Nanobody design against a Thiorhodovibrio anti-sigma factor antagonist

Target, the anti-sigma factor antagonist from Thiorhodovibrio (possibly one domain of it): MMPSNGQHLDRNTNSMDILVEKQSDALVFVIKGRLDGSTAPRLQEQLISQLAAAPVVILDCAALDYISSAGLRVLLLATKECKKAKRPFGICNLQNEVQEVFKMSGFSSIIGIFDSREQALEKLVPPA

Starting nanobody, numbered sequentially along the chain: EVQLVESGGGLVQAGGSLRLSCVASGINVRDNLMAWYRQPPGNERDWVATIFEEFLLYADSVKGRFTVSRDNAKNTLYLQMNSLEPEDTATYYCWDLNAHIWGQGTLVTVSS

Predicted starting complex, target first:
């Protein structure tokens, strides 16, 4: 017998899921899993390609468990591009461990960070 | 073992300049996210500046006056401080994201 024991095939060790939702005039990227050197390029491609078309971009990080320097780099690029284009960009629902990385690296002084998606929408999406 | 050693502090008059150094061992400053912090007397440590690849980030209170840089061959992080004000008086520390460590700091005193 042999089922190969496929337990070492856990794809979630470095996996990340991205769900893109439209809410009001914002494009919300729901990030799940790990944002590291193996997953950051995928987020960069999806995020940067849509910044020019979206009036407001929000990252919902409620299910983001880990961020590395590669992930931080993607968020720095997005912040820079949105600032150049004068388009609001914000992040919400950071877990404590990830929020501490943002704080210690100085990101919390540069990026709009909100406790909830509702707060981010309220602050970043203009009233109709 | 990772160590960070700050130096270059001293007494300077308002309007003057200082250059702080942070010599690292056990890590490479080239590839790491590194930051300068300062702790004014009797206060908490405050973020000053971050260097990471081509990105340079500064606290609003120091923008235009301070510049963070590095010398990869000497494995050293620098903070050039110009147009110093008495409010810049603090012990300055460098910090590394991966190692989560601080040096002993270097005292900068700016007199009016």
């Amino acid at each position: 017998m042999m089922p190969s024991n496929g337990q070492h095939l856990d794809r979630n060790t470095n996996s990340m899921d991205i769900l893109v939702e439209k809410q009001s005039d914002a494009l919300v990227f729901v990030i799940k899993g790990r944002l590291d050197g193996s997953t950051a390029p995928r987020l960069q491609e999806q995020l940067i390609s849509q910044l020019a078309a979206a009036p407001v971009v929000i990252l919902d990080c409620a299910a983001l468990d880990y961020i590395s320097s590669a992930g931080l780099r993607v968020l720095l690029l997005a912040t820079k591009e949105c600032k150049k284009a004068k388009r609001p960009f914000g992040i919400c629902n950071l877990q404590n461990e990830v929020q501490e990385v943002f704080k210690m690296s100085g990101f919390s002084s540069i990026i709009g960070i909100f406790d909830s998606r509702e707060q981010a929408l309220e602050k970043l999406v203009p009233p109709a | 073992e990772v160590q960070l050693v700050e130096s270059g502090g001293g007494l300077v008059q308002a309007g003057g300049s200082l250059r702080l150094s942070c010599v690292a061992s056990g890590i490479n400053v080239r590839d790491n996210l590194m930051a300068w912090y300062r702790q004014p007397p009797g206060n908490e440590r405050d973020w000053v500046a971050t260097i990471f690849e081509e990105f340079l980030l500064y606290a609003d209170s120091v923008k235009g006056r301070f510049t963070v840089s590095r010398d990869n061959a000497k494995n050293t992080l620098y903070l050039q401080m110009n147009s110093l004000e008495p409010e810049d008086t603090a012990t300055y520390y460098c910090w590394d994201l991966n190692a989560h460590i601080w040096g002993q700091g270097t005292l900068v005193t700016v007199s009016s």

All structures here were computed, and the binding outcomes are predictions drawn from them, not measurements.

1. After F55I/L97M, the binder was predicted to hold the target more loosely than the starting design, which remained the current lead. In CDR2, Phe55 had rested on target Arg73, Leu76 and Leu77, whereas Ile55 lay against Phe107. In CDR3, Leu97 had only grazed the target, while Met97 reached its Ile67, Ser68 and Val101. The binder also shifted, and its Leu57 left target Leu76 and Ile110, so lost hydrophobic contact may have outweighed the gains.

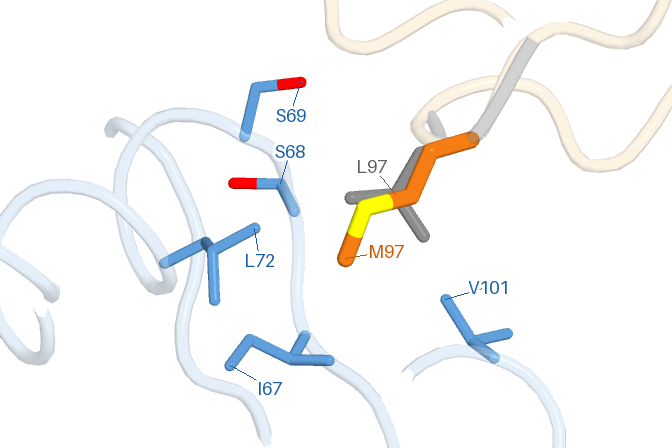
L97M near target Ile67, Ser68 and Val101, with the old binder laid onto the new pose, the old side chain gray, the new one orange and target residues blue. The close-ups each come from a single predicted structure, whose polar contacts are dashed; the discussion ignores those that don't recur across predictions.

2. With T50I/E53R applied, binding was expected to weaken sharply. In CDR2, Thr50 had hydrogen-bonded to the backbone of target Ser105, and Glu53 had formed a salt bridge with target Arg73. Isoleucine has no hydroxyl, and arginine would bring a like charge toward Arg73. Either could have mattered, but the variant had no reliable pose to examine.

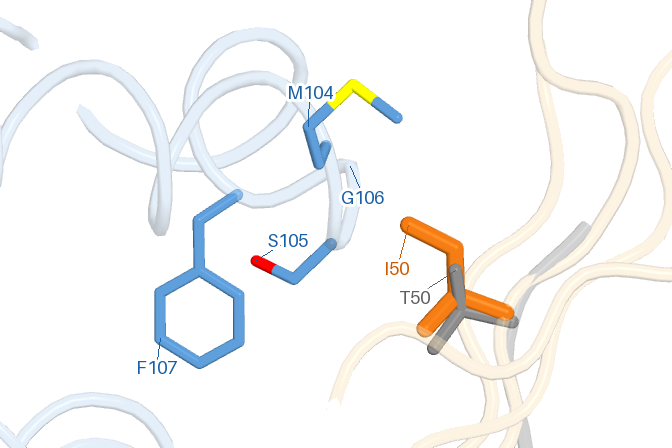
T50I laid onto the earlier pose, near target Met104, Ser105, Gly106 and Phe107.

3. Variant F52I/F55I was modeled as a looser binder than the current lead. Both CDR2 isoleucines kept the partners of the phenylalanines they replaced: target Ser69 and Arg73 for position 52, and Arg73, Leu76 and Leu77 for position 55. The contacts therefore did not explain the drop, though smaller side chains may have covered the same surface less fully.

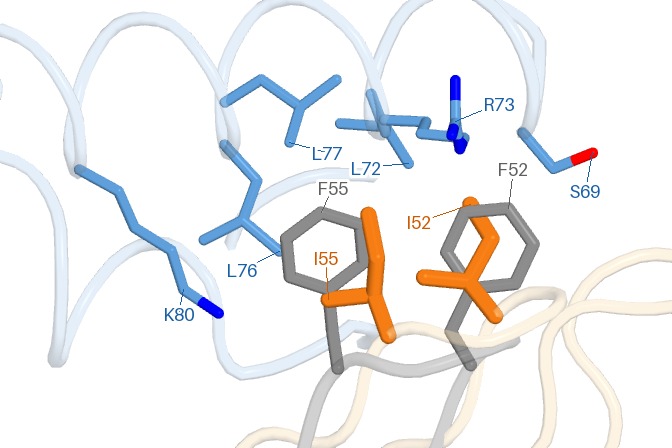
F52I/F55I beside target Ser69, Arg73, Leu76 and Leu77.

4. Modeling suggested that, upon E53A/F55I, the binder lost much of its affinity. No dependable pose emerged. Alanine could not keep Glu53's salt bridge to target Arg73, and isoleucine removed the ring that had lain on Arg73, Leu76 and Leu77. Disturbing two neighboring contacts with that helix at once may have been too much.

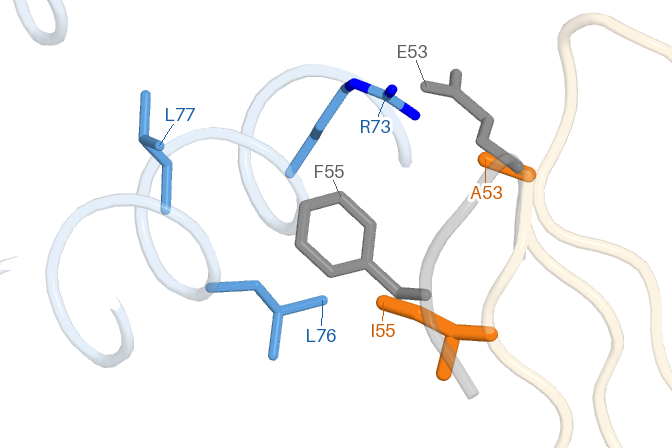
E53A/F55I with target Arg73, Leu76 and Leu77.

5. The predicted effect of L33F/E54D on binding was detrimental. In CDR1, Leu33 had touched target Ser105, and the larger Phe33 spread over Ser69, Leu72, Leu76 and Phe107 instead. In CDR2, shortening Glu54 to aspartate removed its salt bridge with target Arg73 and left it without a steady partner. The wider hydrophobic contact either failed to make up for that loss or was itself a poor fit.

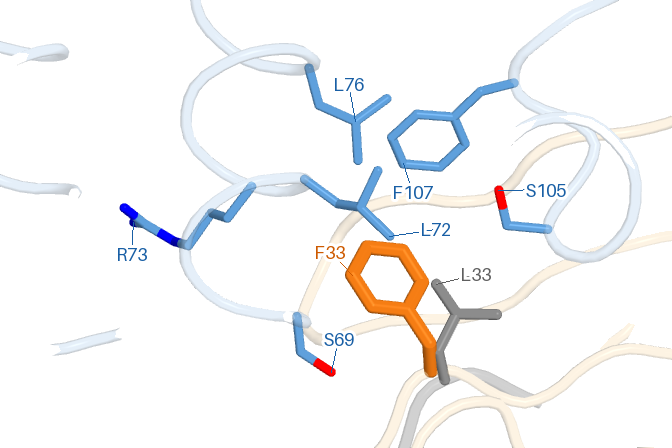
L33F among target Ser69, Leu72, Leu76, Ser105 and Phe107.

6. After N98D, the binder was predicted to grip the target more tightly, and this variant became the current lead. Asn98 in CDR3 had made no lasting contact. Asp98 sat against target Ser68 and Ser69, hydrogen-bonded to both the side chain and backbone of Ser69, and bonded through its own backbone to Tyr66. A carboxylate is a strong acceptor for hydroxyl and amide groups, which probably suited this spot at the start of a helix. The pose moved as well: binder Asp31 and Leu33 gained backbone hydrogen bonds to target Arg73 and Ser69, respectively, while binder Leu57 left Leu76 and Ile110.

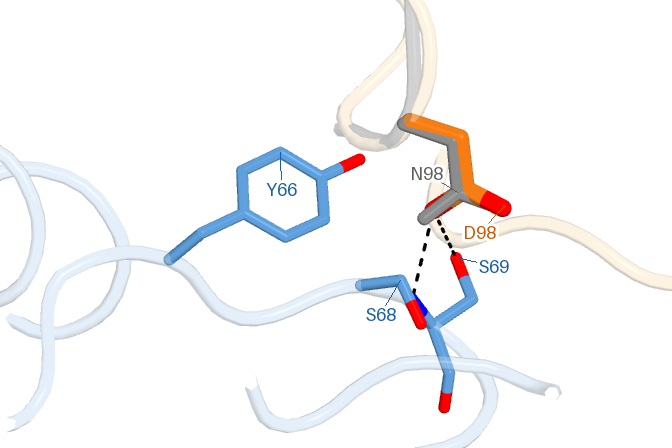
N98D beside target Tyr66, Ser68 and Ser69, with the old binder laid onto the new pose.

7. With D31F/L97N applied, the interaction was expected to weaken. Position 31 in CDR1 kept its hydrogen bond to target Arg73, which ran through the binder's backbone, but lost a negative charge near that arginine. Leu97 had lain against target Ser68 and Val101; Asn97 still touched Val101 and bonded to the backbone of Ile67. That new bond may not have repaid the cost of placing a polar group against valine.

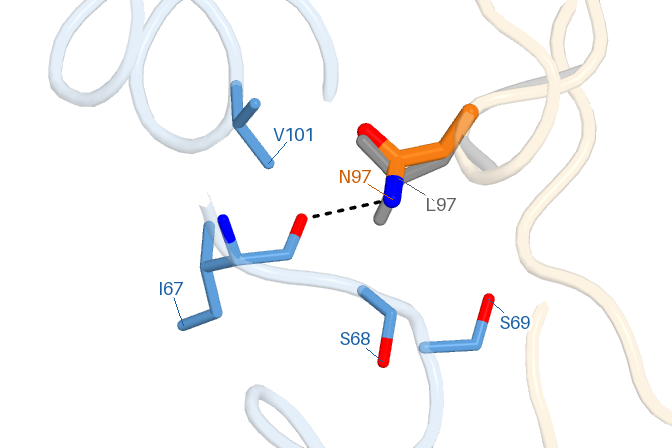
L97N near target Ile67, Ser68 and Val101.

8. Variant T50L/D98W was modeled as far looser than the current lead. It could not be placed on the target with confidence. Leucine lacked the hydroxyl with which Thr50 could bond to the backbone of target Ser105, and tryptophan put a bulky ring where Asp98 had bonded to Ser69. Two polar anchors were probably lost together.

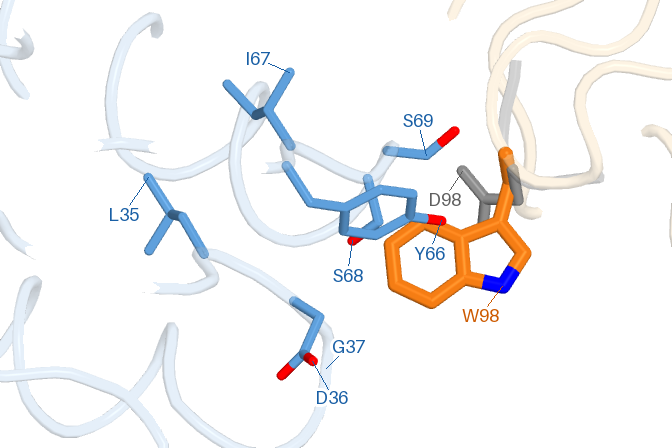
D98W laid onto the earlier pose, near target Tyr66, Ile67, Ser68 and Ser69.

9. Modeling suggested that L57Y/H100M cost the binder a great deal of affinity. Leu57 in CDR2 had covered target Gly106 and Phe107, whereas Tyr57 lay on Phe107 and Ile110. Position 100 in CDR3 was marginal as either residue, skimming target Val101. Elsewhere, binder Asp31 lost its bond to Arg73 and Phe52 left Leu72. The larger tyrosine may have unsettled the interface, though it was not tested alone.

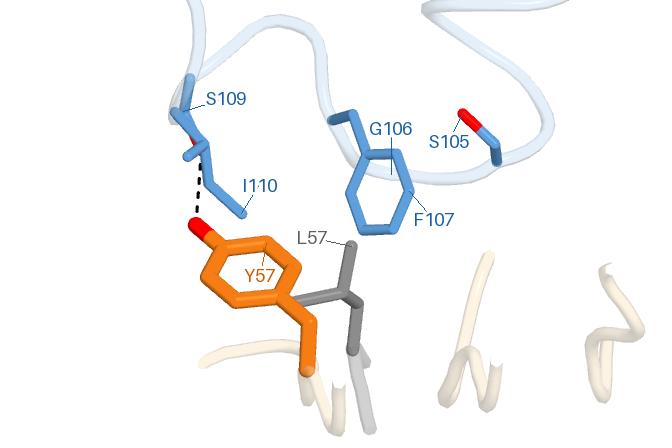
L57Y beside target Gly106, Phe107 and Ile110.

10. The computed effect of L97D on binding was severely detrimental. Leu97 had rested on target Ser68 and Val101, and the variant yielded no trustworthy pose. Burying a charge against valine, directly beside the binder's own Asp98, was probably costly. The acid that had helped at position 98 did not suit its neighbor.

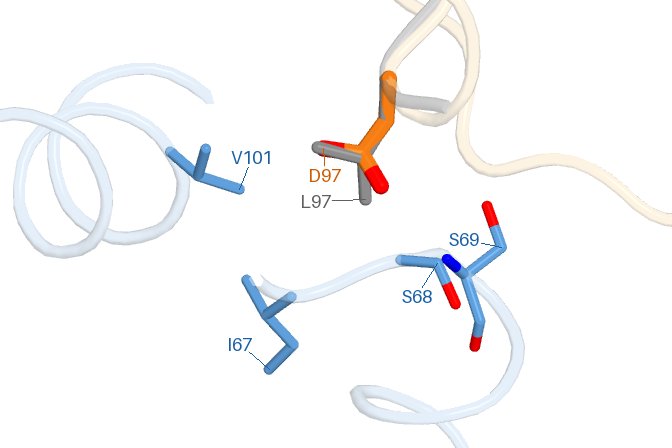
L97D laid onto the earlier pose, near target Ser68, Ser69 and Val101.

11. After W95E, the binder was predicted to hold on more loosely than the current lead. Trp95 in CDR3 had only brushed target Val101, and Glu95 had no steady contact. However, binder Leu97 came away from Ser68 and Val101, and Leu33 lost its backbone bond to Ser69. This suggested that the tryptophan supported nearby binder residues despite touching little of the target itself.

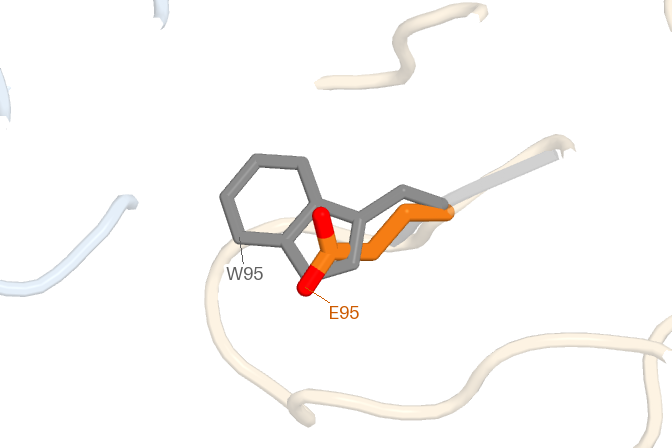
W95E with the old binder laid onto the new pose and no target residue close enough to be drawn.

12. With F52E applied, binding was expected to weaken. Phe52 had spanned target Ser69, Leu72, Arg73, Leu76 and Phe107. Glu52 touched only Arg73 and Leu76 and formed no salt bridge with the arginine. Binder Asp31 also lost its bond to Arg73, and Glu54 its salt bridge to target Lys80. This largely hydrophobic patch apparently preferred a nonpolar side chain, even with a positive charge close by.

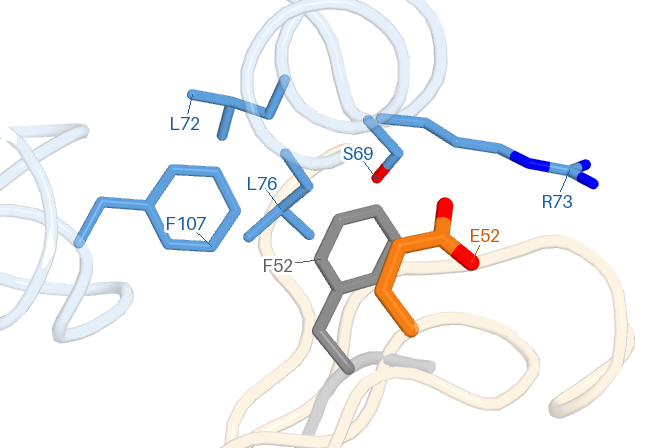
F52E among target Ser69, Leu72, Arg73, Leu76 and Phe107.

13. Variant E53K was modeled as about on par with the current lead and was not carried forward. Glu53 had lain against target Arg73 in a salt bridge, while Lys53 scarcely reached it. Binder Asp31 and Leu33 lost their backbone bonds, but Thr50, Leu57 and Leu97 picked up target Phe107, Ile110 and Ser69, respectively. Those gains may have compensated; in any case, the salt bridge appeared dispensable in this design.

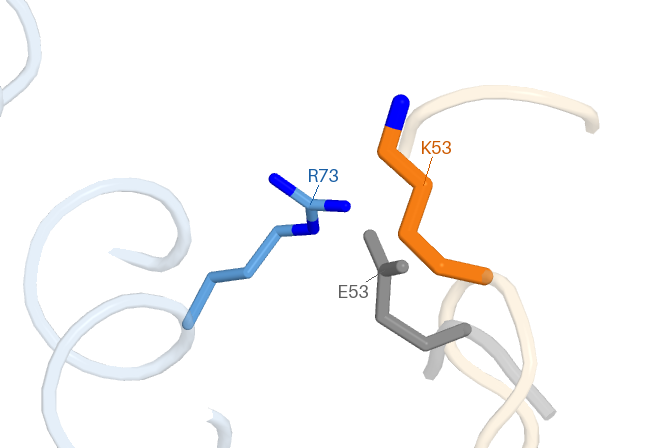
E53K next to target Arg73.

14. Modeling suggested that, upon N32D/E53D, the binder gained affinity, and the variant became the current lead. Position 32 in CDR1 only grazed target Ser69 before and after. Asp53 kept the salt bridge to Arg73 with a shorter side chain. Binder His100 gained contact with target Tyr66 and framework Trp102 with Met104, while Asp98 left Ser68. Extra negative charge in the vicinity of Arg73 or a less flexible bridge could have helped, but the swaps were not tested separately.

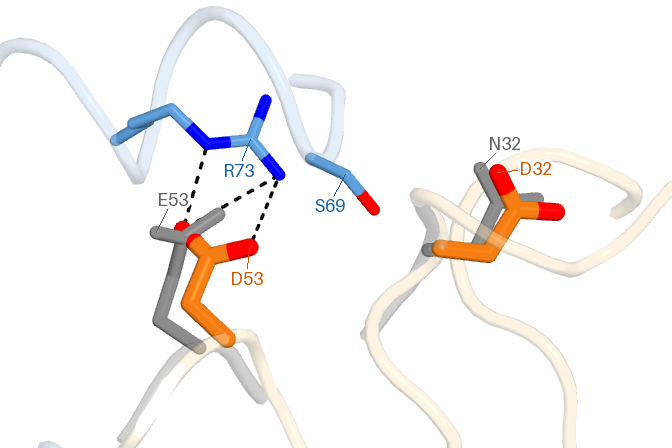
N32D/E53D near target Ser69 and Arg73.

15. The predicted effect of F52L/L56T on binding was favorable, making this variant the current lead. Leu52 kept target Leu72 and Arg73 but gave up the phenylalanine's contacts with Ser69, Leu76 and Phe107. Position 56, also in CDR2, had no steady contact as either residue. The reduced contact did not explain the gain. Leucine may have fitted more comfortably, or threonine may have suited the loop better.

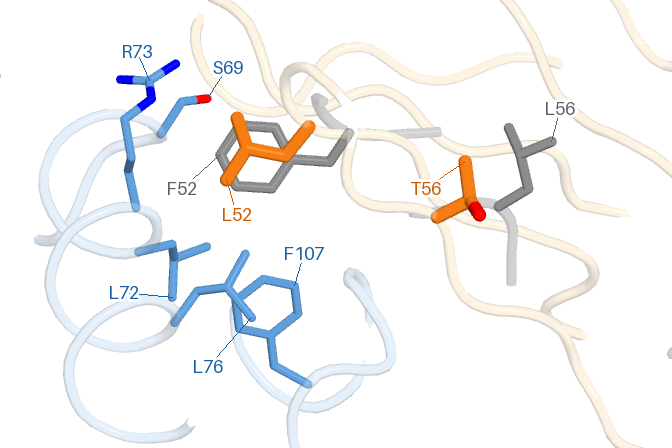
F52L/L56T with target Leu72, Arg73, Leu76 and Phe107.

16. After F55G, the binder was predicted to hold the target less firmly than the current lead. Phe55 had covered target Leu76, Phe107 and Ile110, and glycine made no lasting contact. Binder Leu52 and Leu57 both picked up Phe107, evidently without replacing the ring. This single swap supported the value of a large hydrophobic side chain here, although glycine may also have loosened the loop.

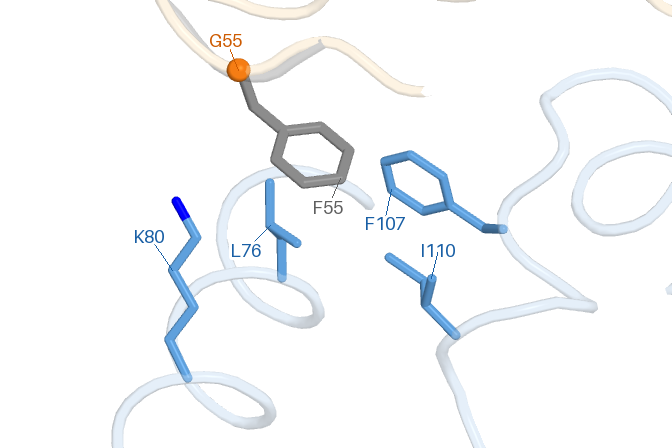
F55G beside target Leu76, Phe107 and Ile110.

17. With L52F/F55L applied, binding was expected to weaken greatly. Phe52 regained target Ser69 and Phe107 in addition to Leu72 and Arg73, while Leu55 kept Leu76 and Phe107 but fell short of Ile110. These modest changes did not account for so large a drop. The same two residue types, in exchanged positions, apparently fitted the patch much less well.

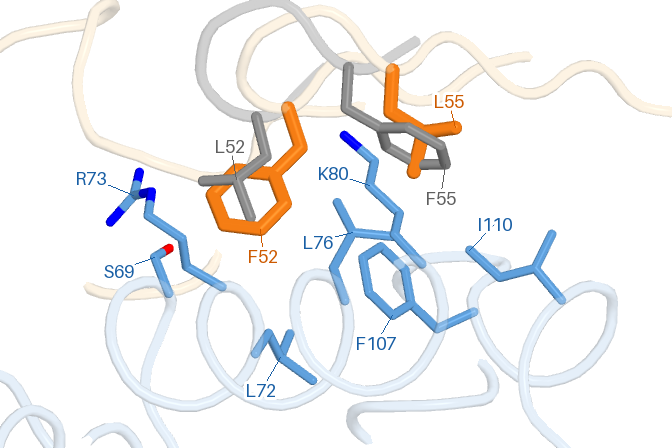
L52F/F55L among target Ser69, Leu72, Arg73, Leu76, Phe107 and Ile110.

18. Variant T50D/L57Y was modeled as much looser than the current lead. Asp50 still touched target Ser105, but hydrogen-bonded to the backbone of Gly106 instead of that of Ser105. Tyr57 traded Gly106 for Phe107 and kept Ile110, while binder Phe55 lost Ile110 and Leu33 lost Ser105. A partly buried charge, a crowding ring, or both could have been responsible.

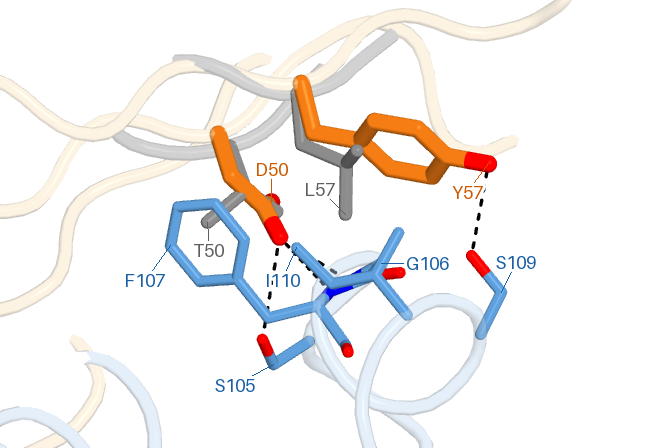
T50D/L57Y near target Ser105, Gly106, Phe107 and Ile110.

19. Modeling suggested that, upon L52S/D53N, the binder's affinity fell steeply. Ser52 only skimmed target Ser69 and Arg73, where leucine had rested on Leu72 and Arg73. Asn53 touched Arg73 but could not form a salt bridge. Binder Phe55 also left target Phe107 and Ile110. Since E53K had been tolerated earlier, lost hydrophobic packing was a plausible cause, though the pair left this unresolved.

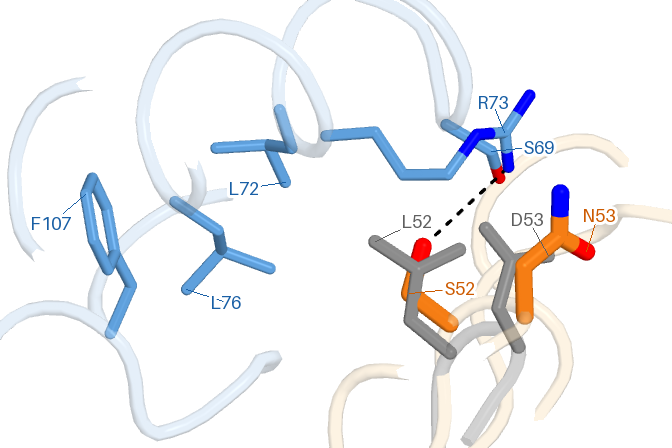
L52S/D53N beside target Ser69, Leu72 and Arg73.

The best design overall was variant 15, carrying N32D/F52L/E53D/L56T/N98D. It was predicted to bind far better than the starting nanobody, with a confidently modeled interface.

Its sequence: EVQLVESGGGLVQAGGSLRLSCVASGINVRDDLMAWYRQPPGNERDWVATILDEFTLYADSVKGRFTVSRDNAKNTLYLQMNSLEPEDTATYYCWDLDAHIWGQGTLVTVSS

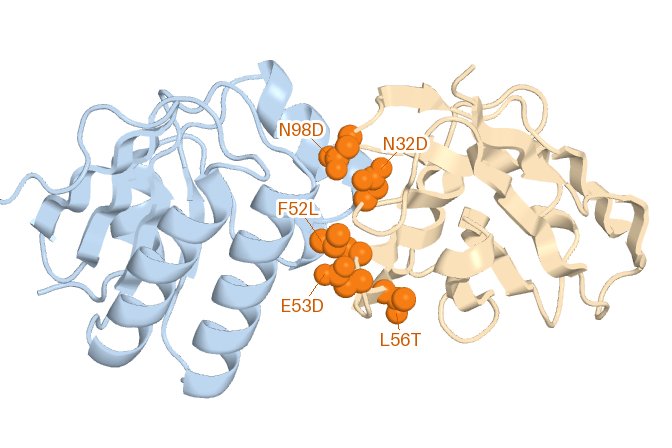
The whole final complex, with the target pale blue, the binder pale orange and the side chains that differ from the start as orange spheres.

The predictions favored a binder that covered the target's hydrophobic patch of Leu72, Leu76, Phe107 and Ile110 with well-fitted nonpolar side chains. The best arrangement had leucine at binder positions 33, 52 and 57 and phenylalanine at 55. Next to it, binder Leu97 lay on target Val101, Trp47 on Gly106, and Tyr37, Trp95 and Trp102 surrounded Met104.

They also favored a few polar anchors. The clearest was binder Asp98 bonding to target Ser69, the only improvement traced to a single swap. Binder Thr50 and Tyr37 bonded to the backbone of target Ser105 and Met104, respectively, and the CDR1 backbone held Ser69 and Arg73. An acid at binder position 53 paired with Arg73, although lysine was tolerated once. Asp32 and Thr56 arrived in improving pairs and had no demonstrated role of their own.

The predictions argued against acids at binder positions 52, 95 and 97, and against removing the ring at 55. Every variant that replaced Thr50 or put tyrosine at 57 fared much worse, though always alongside a second swap. A side chain that touched more of the target did not reliably improve predicted binding.